A protein surface made largely of proline-containing loops poses a mixed chemical problem: a binder has to cover nonpolar rings without stranding the polar backbone groups between them. The target here, tRNA-(guanine-N1)-methyltransferase, presents such a site to a nanobody (VHH).

Target sequence, possibly a single domain: MAEFIEAAALAQLRDPGLAPTFPKGLPVLLIKKNGALFALENRCPHLGCPLTLGSLDGDVLTCPCHDWRFDIRSGRFLDAPELGLKIYRTRIAEGKIFVEV

Starting nanobody: QVQLQESGGGLVQAGGSLRLSCAASGSTFSIDFMGWYRQAPGKEREFVAGIDYLGVISYADSVKGRFTISRDNDTVYLQMNSLKPEDTAVYYCAAYVILPEDLRYEYRYWGQGTQVTVSS

Structure prediction before any mutation:
Amino acid sequence: MAEFIEAAALAQLRDPGLAPTFPKGLPVLLIKKNGALFALENRCPHLGCPLTLGSLDGDVLTCPCHDWRFDIRSGRFLDAPELGLKIYRTRIAEGKIFVEV
Amino acid sequence: QVQLQESGGGLVQAGGSLRLSCAASGSTFSIDFMGWYRQAPGKEREFVAGIDYLGVISYADSVKGRFTISRDNDTVYLQMNSLKPEDTAVYYCAAYVILPEDLRYEYRYWGQGTQVTVSS
Repeated sequence: MAEFIEAAALAQLRDPGLAPTFPKGLPVLLIKKNGALFALENRCPHLGCPLTLGSLDGDVLTCPCHDWRFDIRSGRFLDAPELGLKIYRTRIAEGKIFVEV
Repeated sequence: QVQLQESGGGLVQAGGSLRLSCAASGSTFSIDFMGWYRQAPGKEREFVAGIDYLGVISYADSVKGRFTISRDNDTVYLQMNSLKPEDTAVYYCAAYVILPEDLRYEYRYWGQGTQVTVSS
């Protein structure tokens, strides 16, 4: 069953910033940008590269290993939108970020 | 390269306690996450408890309030109290480590498992 799990303290994320988290042992990348939070699967579908050291330009996240580019709102891989990253819902409560996993 | 060695499993009566430990060795990089999973016969492996490099802890609902995870460097512990027969499973330690030299992107390493049997 899906549930909201504490993943990070809100104060620990820079804006803009990327942070790896592991709610229920699932690798989830948190992105904070302009006050908004995004949570994406932290494994590139190409070869499983973590996206933690990737670059963010606008709403485009670039994987650091082979430059695959993803839309952070939908998780879609820009070159083949049938591929992508799973998107997770987030919630903020009491200064903490929760991820539904 | 990374080796996970579990210990502490065994046979215990319902209501009893066990303490599992898992030591990681052979890593030249920080371990970002360590945790416990379990697999009962005929069932899929399921998450039990985990702790990341920032000390953020998560538990499966079925063990909240009964199990406590802790971490000391590259060793993780699982204190299991108020054990029930449905806790019977092989418990596996897992660790997330990035190995940039190999670029294999294998994030998760597993121990060989330790049997926990809870008799009614």

Residues are numbered sequentially along each chain, not by an antibody scheme. All structures are predicted, and all changes in binding are computed from them rather than measured.

The starting nanobody meets two target loops, one around Phe22 and one around Pro50, as well as the strand bearing Glu3 and Glu6. Its framework and all three complementarity-determining regions (CDRs) take part. Each design is compared with its parent, the best design up to that point.

## Tyr107Leu

Tyr107Leu, in CDR3, is predicted to be harmful. The tyrosine rests against target Pro50, whereas leucine finds no lasting partner. Binder Arg108 gains a hydrogen bond to the backbone of target Gly25, so the contact changes are mixed and leave the cause uncertain. The starting design remains the parent.

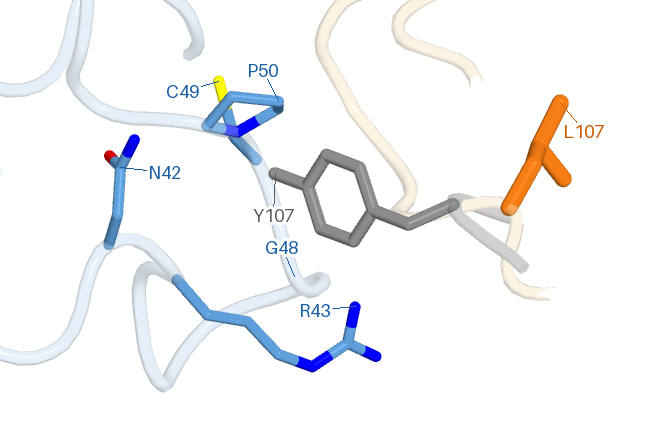
Tyr107Leu, with the old side chain in gray, the new one in orange, and target residues including Cys49 and Pro50 in blue. Here and below, any dashes link polar atoms that lie close in one sampled model; the text follows the consensus of the predictions, so the two can differ.

## Tyr105Arg and Tyr107Gly

Together, the CDR3 mutations Tyr105Arg and Tyr107Gly are predicted to be harmless, though no improvement. Tyr105 lies against target Leu47, Cys49 and Cys65, and Tyr107 against Pro50. Neither replacement holds a contact, while binder Ile98 newly reaches target Phe22. The two tyrosines appear dispensable in this setting, so losing Pro50 is an incomplete explanation for Tyr107Leu. The parent is retained.

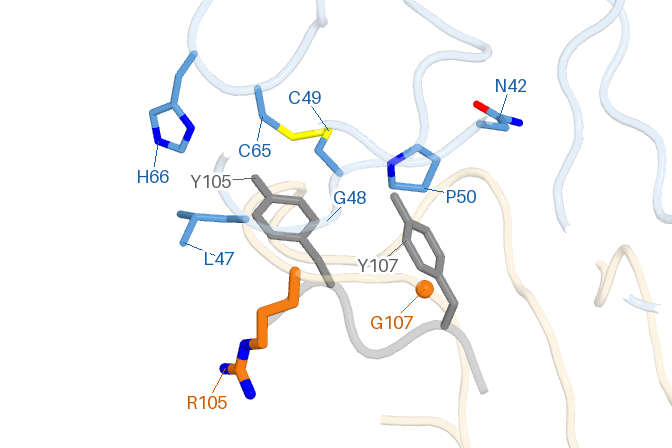
Tyr105Arg and Tyr107Gly with target Leu47, Cys49, Pro50 and Cys65.

## Ser58Asn

With Ser58Asn in CDR2, the nanobody is expected to be a stronger binder. Asparagine preserves serine's hydrogen bond to the backbone of target Lys24 and adds packing against Pro23 and Lys24. Binder Leu54 also meets target Gln12. The larger amide probably fits this loop more closely while still satisfying its backbone. This design becomes the parent.

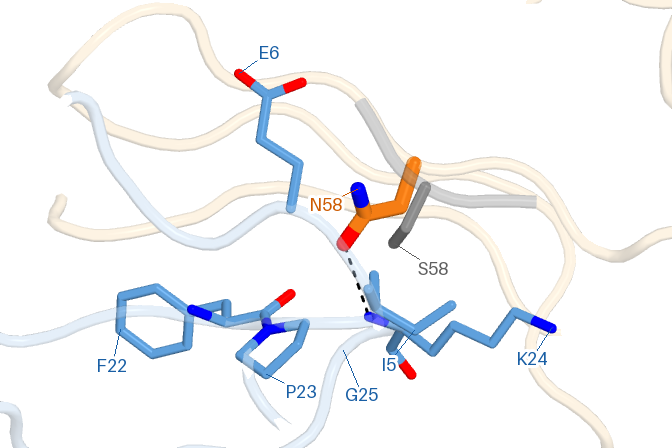
Ser58Asn beside target Pro23, Lys24 and Gly25.

## Tyr53Pro

Tyr53Pro, in CDR2, is computed to be highly unfavorable. In the parent, tyrosine both covers target Pro20 and hydrogen-bonds to its backbone. Proline gives up both interactions for a contact with target Phe22. It cannot donate a hydrogen bond, and its constrained backbone may also distort CDR2.

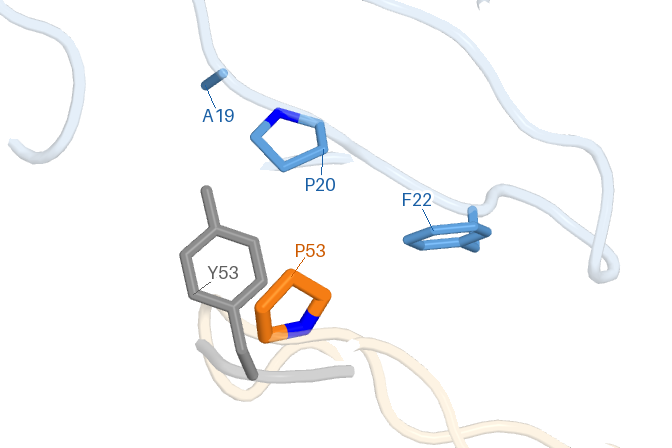
Tyr53Pro with target Ala19, Pro20 and Phe22.

## Phe33Met and Tyr96Leu

The design combining Phe33Met in CDR1 with Tyr96Leu in CDR3 is predicted to bind far worse. Both original rings touch target Phe22, with Phe33 also reaching Gly25 and Tyr96 reaching Pro27. The variant cannot be placed reliably on the target. Loss of aromatic packing around Phe22 is a plausible cause, but the two mutations cannot be judged separately.

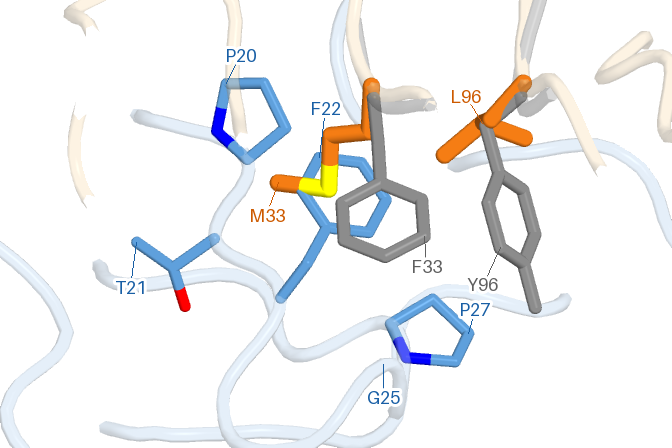
Phe33Met and Tyr96Leu, overlaid on the parent's pose, with target Phe22, Gly25 and Pro27.

## Tyr53Arg

Tyr53Arg is expected to give a weaker binder. The flexible, charged arginine replaces neither of tyrosine's interactions with target Pro20. Binder Leu54, Asn58 and Tyr105 also lose contact with target Gln12, Pro23 and Cys65, respectively, which suggests a wider loosening of the interface.

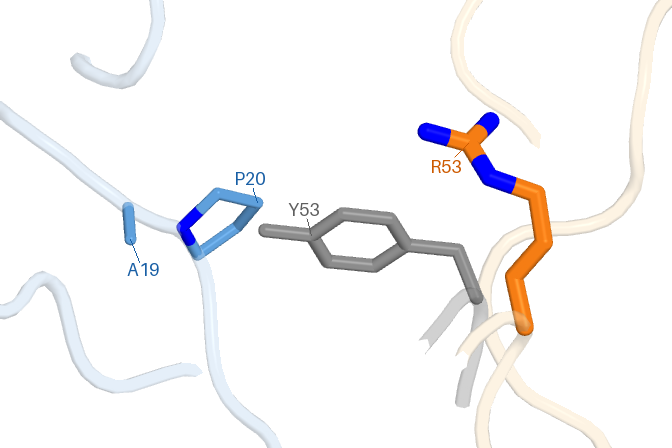
Tyr53Arg near target Ala19 and Pro20.

## Tyr53Phe

Tyr53Phe, which removes only the hydroxyl group, is computed to be unfavorable. The ring still sits on target Pro20, but the hydrogen bond to that residue's backbone disappears. This close comparison suggests that tyrosine's polar tip contributes something that aromatic packing alone cannot supply.

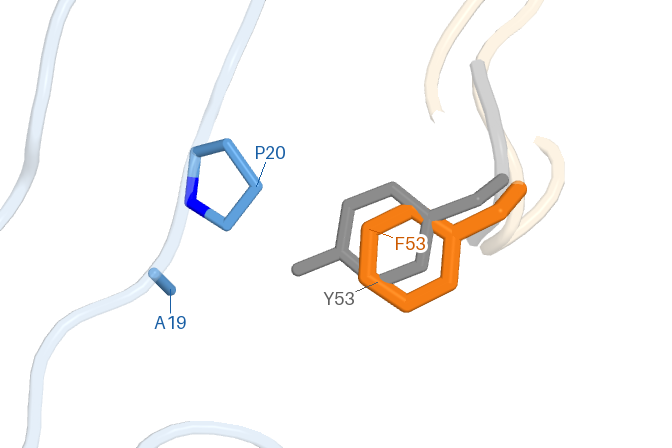
Tyr53Phe alongside target Ala19 and Pro20.

## Tyr53Met

The Tyr53Met design is predicted to bind worse. Methionine is nonpolar, but it has neither a flat ring nor a hydroxyl, and it fails to settle on target Pro20 or any other residue. Hydrophobic character alone seems insufficient, and the parent keeps Tyr53.

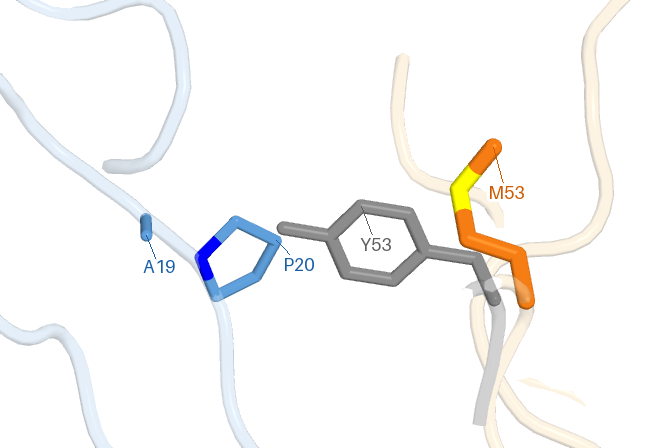
Tyr53Met with target Ala19 and Pro20.

## Glu106Thr

Glu106Thr, in CDR3, is computed to be roughly neutral. Glutamate forms a salt bridge with target Arg43, while threonine has no persistent contact. The bridge apparently brings little net benefit, perhaps because pairing charges costs them some of their hydration. The mutation is not carried forward.

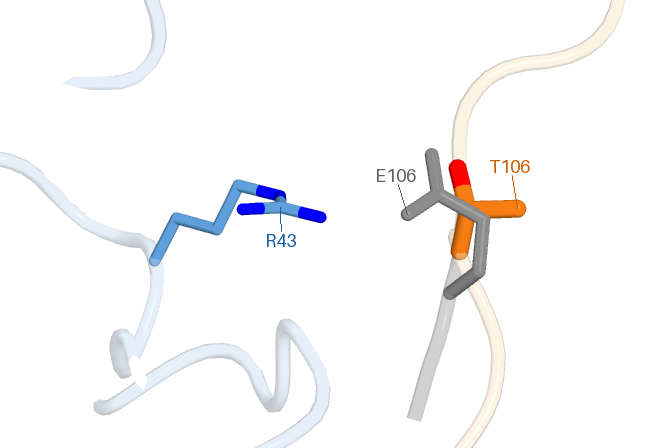
Glu106Thr and target Arg43.

## Asp32Tyr

In CDR1, Asp32Tyr is predicted to be helpful. Aspartate touches only target Phe22, whereas tyrosine spans both Pro20 and Phe22. A broad, uncharged ring is probably a better match for these nonpolar side chains than a small carboxylate. The mutation joins Ser58Asn in the new parent.

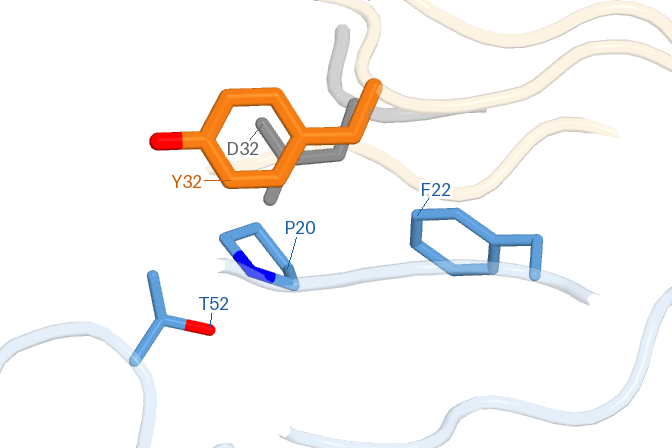
Asp32Tyr with target Pro20, Phe22 and Thr52.

## Phe33Met and Leu54Phe

Pairing Phe33Met in CDR1 with Leu54Phe in CDR2 is expected to produce a much weaker binder. In the parent, Phe33 lies against target Phe22 and Gly25, while Leu54 meets Gln12 through packing and a backbone hydrogen bond. No dependable bound arrangement emerges for the variant. Phe33Met is now common to two large predicted losses, which casts suspicion on it without isolating its effect.

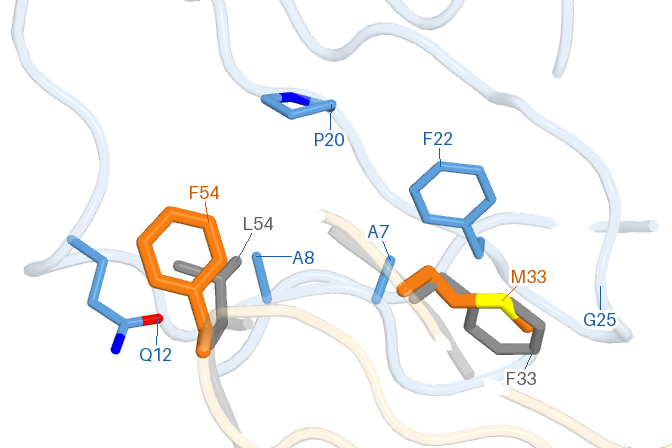
Phe33Met and Leu54Phe with target Gln12, Phe22 and Gly25.

## Thr28Ile and Glu106Phe

With Thr28Ile in CDR1 and Glu106Phe in CDR3, the design is predicted to bind better. Glu106 only grazes target Pro50 in this parent, but phenylalanine nestles among Phe22, Pro27 and Pro50, bridging the two loops. Binder Arg104 and Tyr105 gain contacts with target Leu53 and Pro50, respectively, while binder Phe47 leaves target Gly25.

Neither residue at position 28 engages the target consistently. The new ring is therefore the likelier source of the gain, although neither mutation is tested alone. Both pass into the new parent.

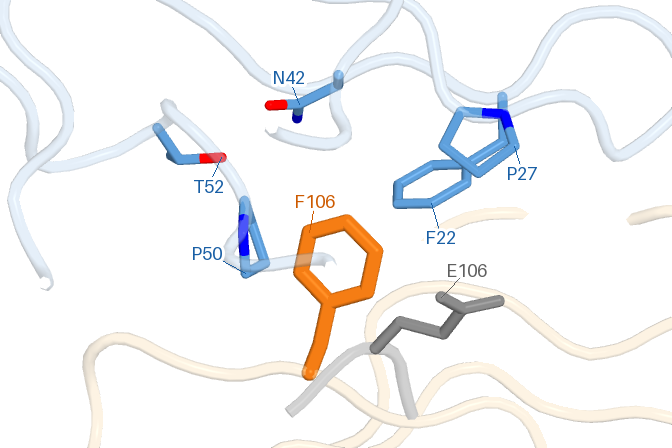
Glu106Phe, with the earlier binder overlaid on the new pose, among target Phe22, Pro27 and Pro50.

## Leu54His

Leu54His, in CDR2, is predicted to be harmful. Histidine touches target Gln12 just as leucine does. Elsewhere, binder Tyr53 loses its contact with target Phe22, and binder Phe47 regains target Gly25. These small shifts do not clearly explain the result.

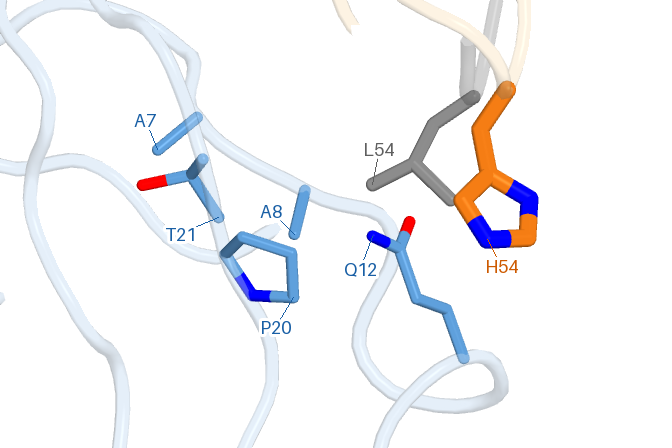
Leu54His near target Ala7, Ala8 and Gln12.

## Tyr53Ile

Tyr53Ile is computed to be unfavorable. In this parent, tyrosine contacts target Pro20 and Phe22 and retains its hydrogen bond to the Pro20 backbone. The shorter, branched isoleucine keeps none of these, probably for lack of both reach and a donor group. Binder Leu54 also separates from target Gln12, and binder Arg104 from target Leu53.

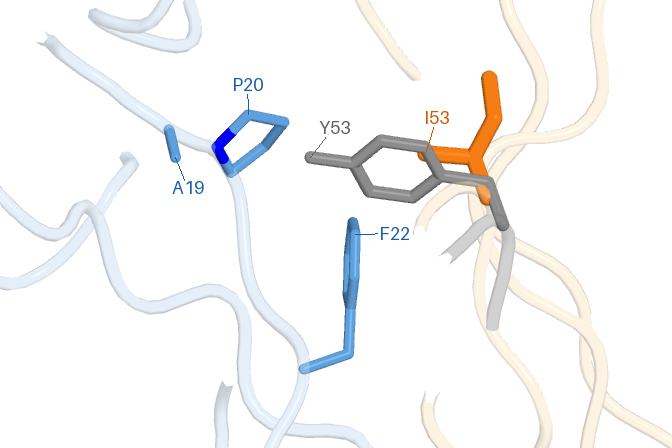
Tyr53Ile beside target Ala19, Pro20 and Phe22.

## Phe106Leu

A weaker binder is expected from Phe106Leu in CDR3. Leucine still reaches target Phe22 and Pro50 but misses Pro27, and binder Tyr105 loses its own contact with Pro50. The smaller side chain seems to fill this nonpolar space less completely, supporting a role for the ring.

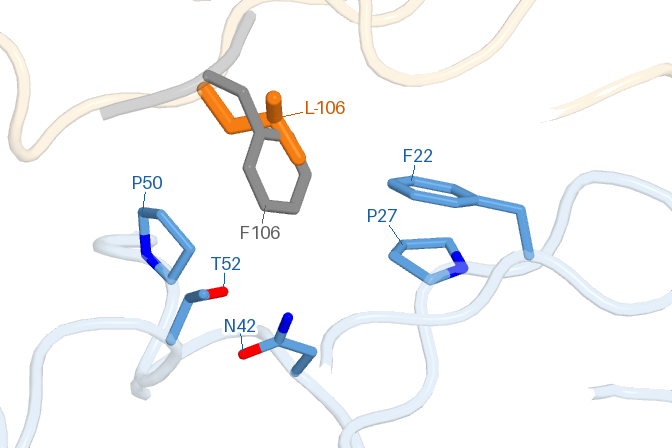
Phe106Leu among target Phe22, Pro27 and Pro50.

## Phe33Ile and Phe106Ser

The combination of Phe33Ile in CDR1 and Phe106Ser in CDR3 is predicted to be very harmful. It removes two rings that adjoin target Phe22 and between them also cover Gly25, Pro27 and Pro50. The variant's position on the target is too uncertain to assign contacts. Lost nonpolar packing is a reasonable inference, with each mutation's share unknown.

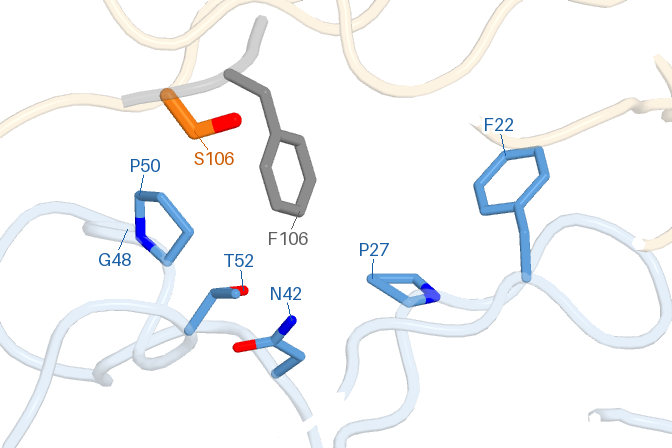
Phe106Ser with target Phe22, Pro27 and Pro50.

## Asn58His

The nanobody carrying Asn58His in CDR2 is predicted to bind worse. In the current parent, asparagine leans on target Ile5 and hydrogen-bonds to the backbones of Glu6 and Lys24. Histidine keeps the Ile5 and Glu6 interactions and adds Pro23, while binder Phe106 gains target Asn42. The extra packing apparently fails to offset the missing bond to Lys24, which both serine and asparagine provide.

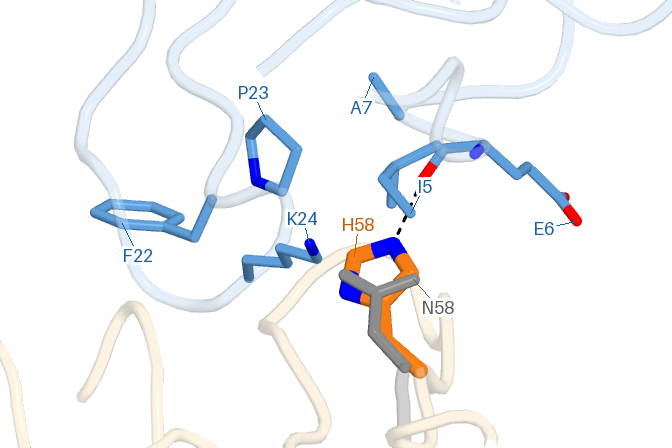
Asn58His with target Ile5, Glu6, Pro23 and Lys24.

## Tyr53Met and Leu54Thr

The neighboring CDR2 mutations Tyr53Met and Leu54Thr are together computed to be unfavorable. Methionine forfeits tyrosine's hydrogen bond and its packing against target Pro20 and Phe22. Threonine only brushes target Gln12, where leucine makes firmer contact. The result agrees with Tyr53Met alone, so any additional cost of Leu54Thr is unresolved. The parent stands.

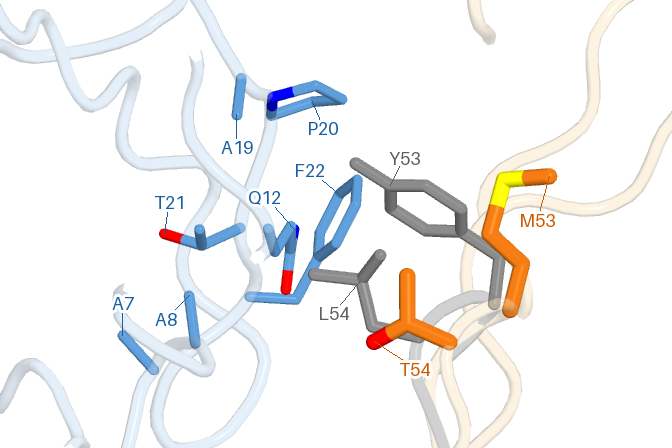
Tyr53Met and Leu54Thr with target Gln12, Pro20 and Phe22.

## What the predictions favor

The best design carries Thr28Ile, Asp32Tyr, Ser58Asn and Glu106Phe. It is predicted to bind far better than the starting nanobody, and its interface is modelled with confidence.

Final sequence: QVQLQESGGGLVQAGGSLRLSCAASGSIFSIYFMGWYRQAPGKEREFVAGIDYLGVINYADSVKGRFTISRDNDTVYLQMNSLKPEDTAVYYCAAYVILPEDLRYFYRYWGQGTQVTVSS

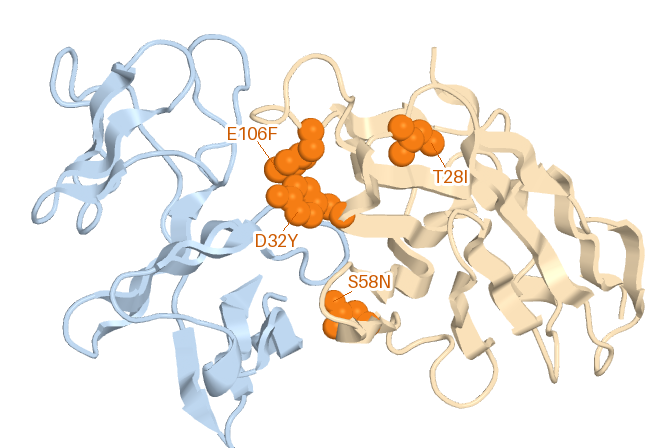
The whole final complex, with the target in pale blue, the binder in pale orange, and side chains that differ from the start as orange spheres.

The predictions favor an aromatic cluster around target Phe22 and the nearby prolines, supplied by binder Tyr32, Phe33, Tyr53, Tyr96 and Phe106. Single mutations support tyrosine over aspartate at position 32 and phenylalanine over leucine at 106. The case for Phe33 and Tyr96 is less direct, resting on their contacts and on paired mutations.

They also favor polar groups that reach the target's backbone. At binder position 53, tyrosine offers target Pro20 both a ring and a hydrogen bond, and it outperforms every replacement tried. At 58, asparagine links the backbones of target Glu6 and Lys24. Leucine is preferred to histidine at 54, beside target Gln12.

The changes to avoid, on these predictions, are trading the central rings for smaller or more flexible side chains, especially in pairs, placing proline at 53, and giving up hydrogen bonds to the backbone at 53 or 58, even when packing is preserved.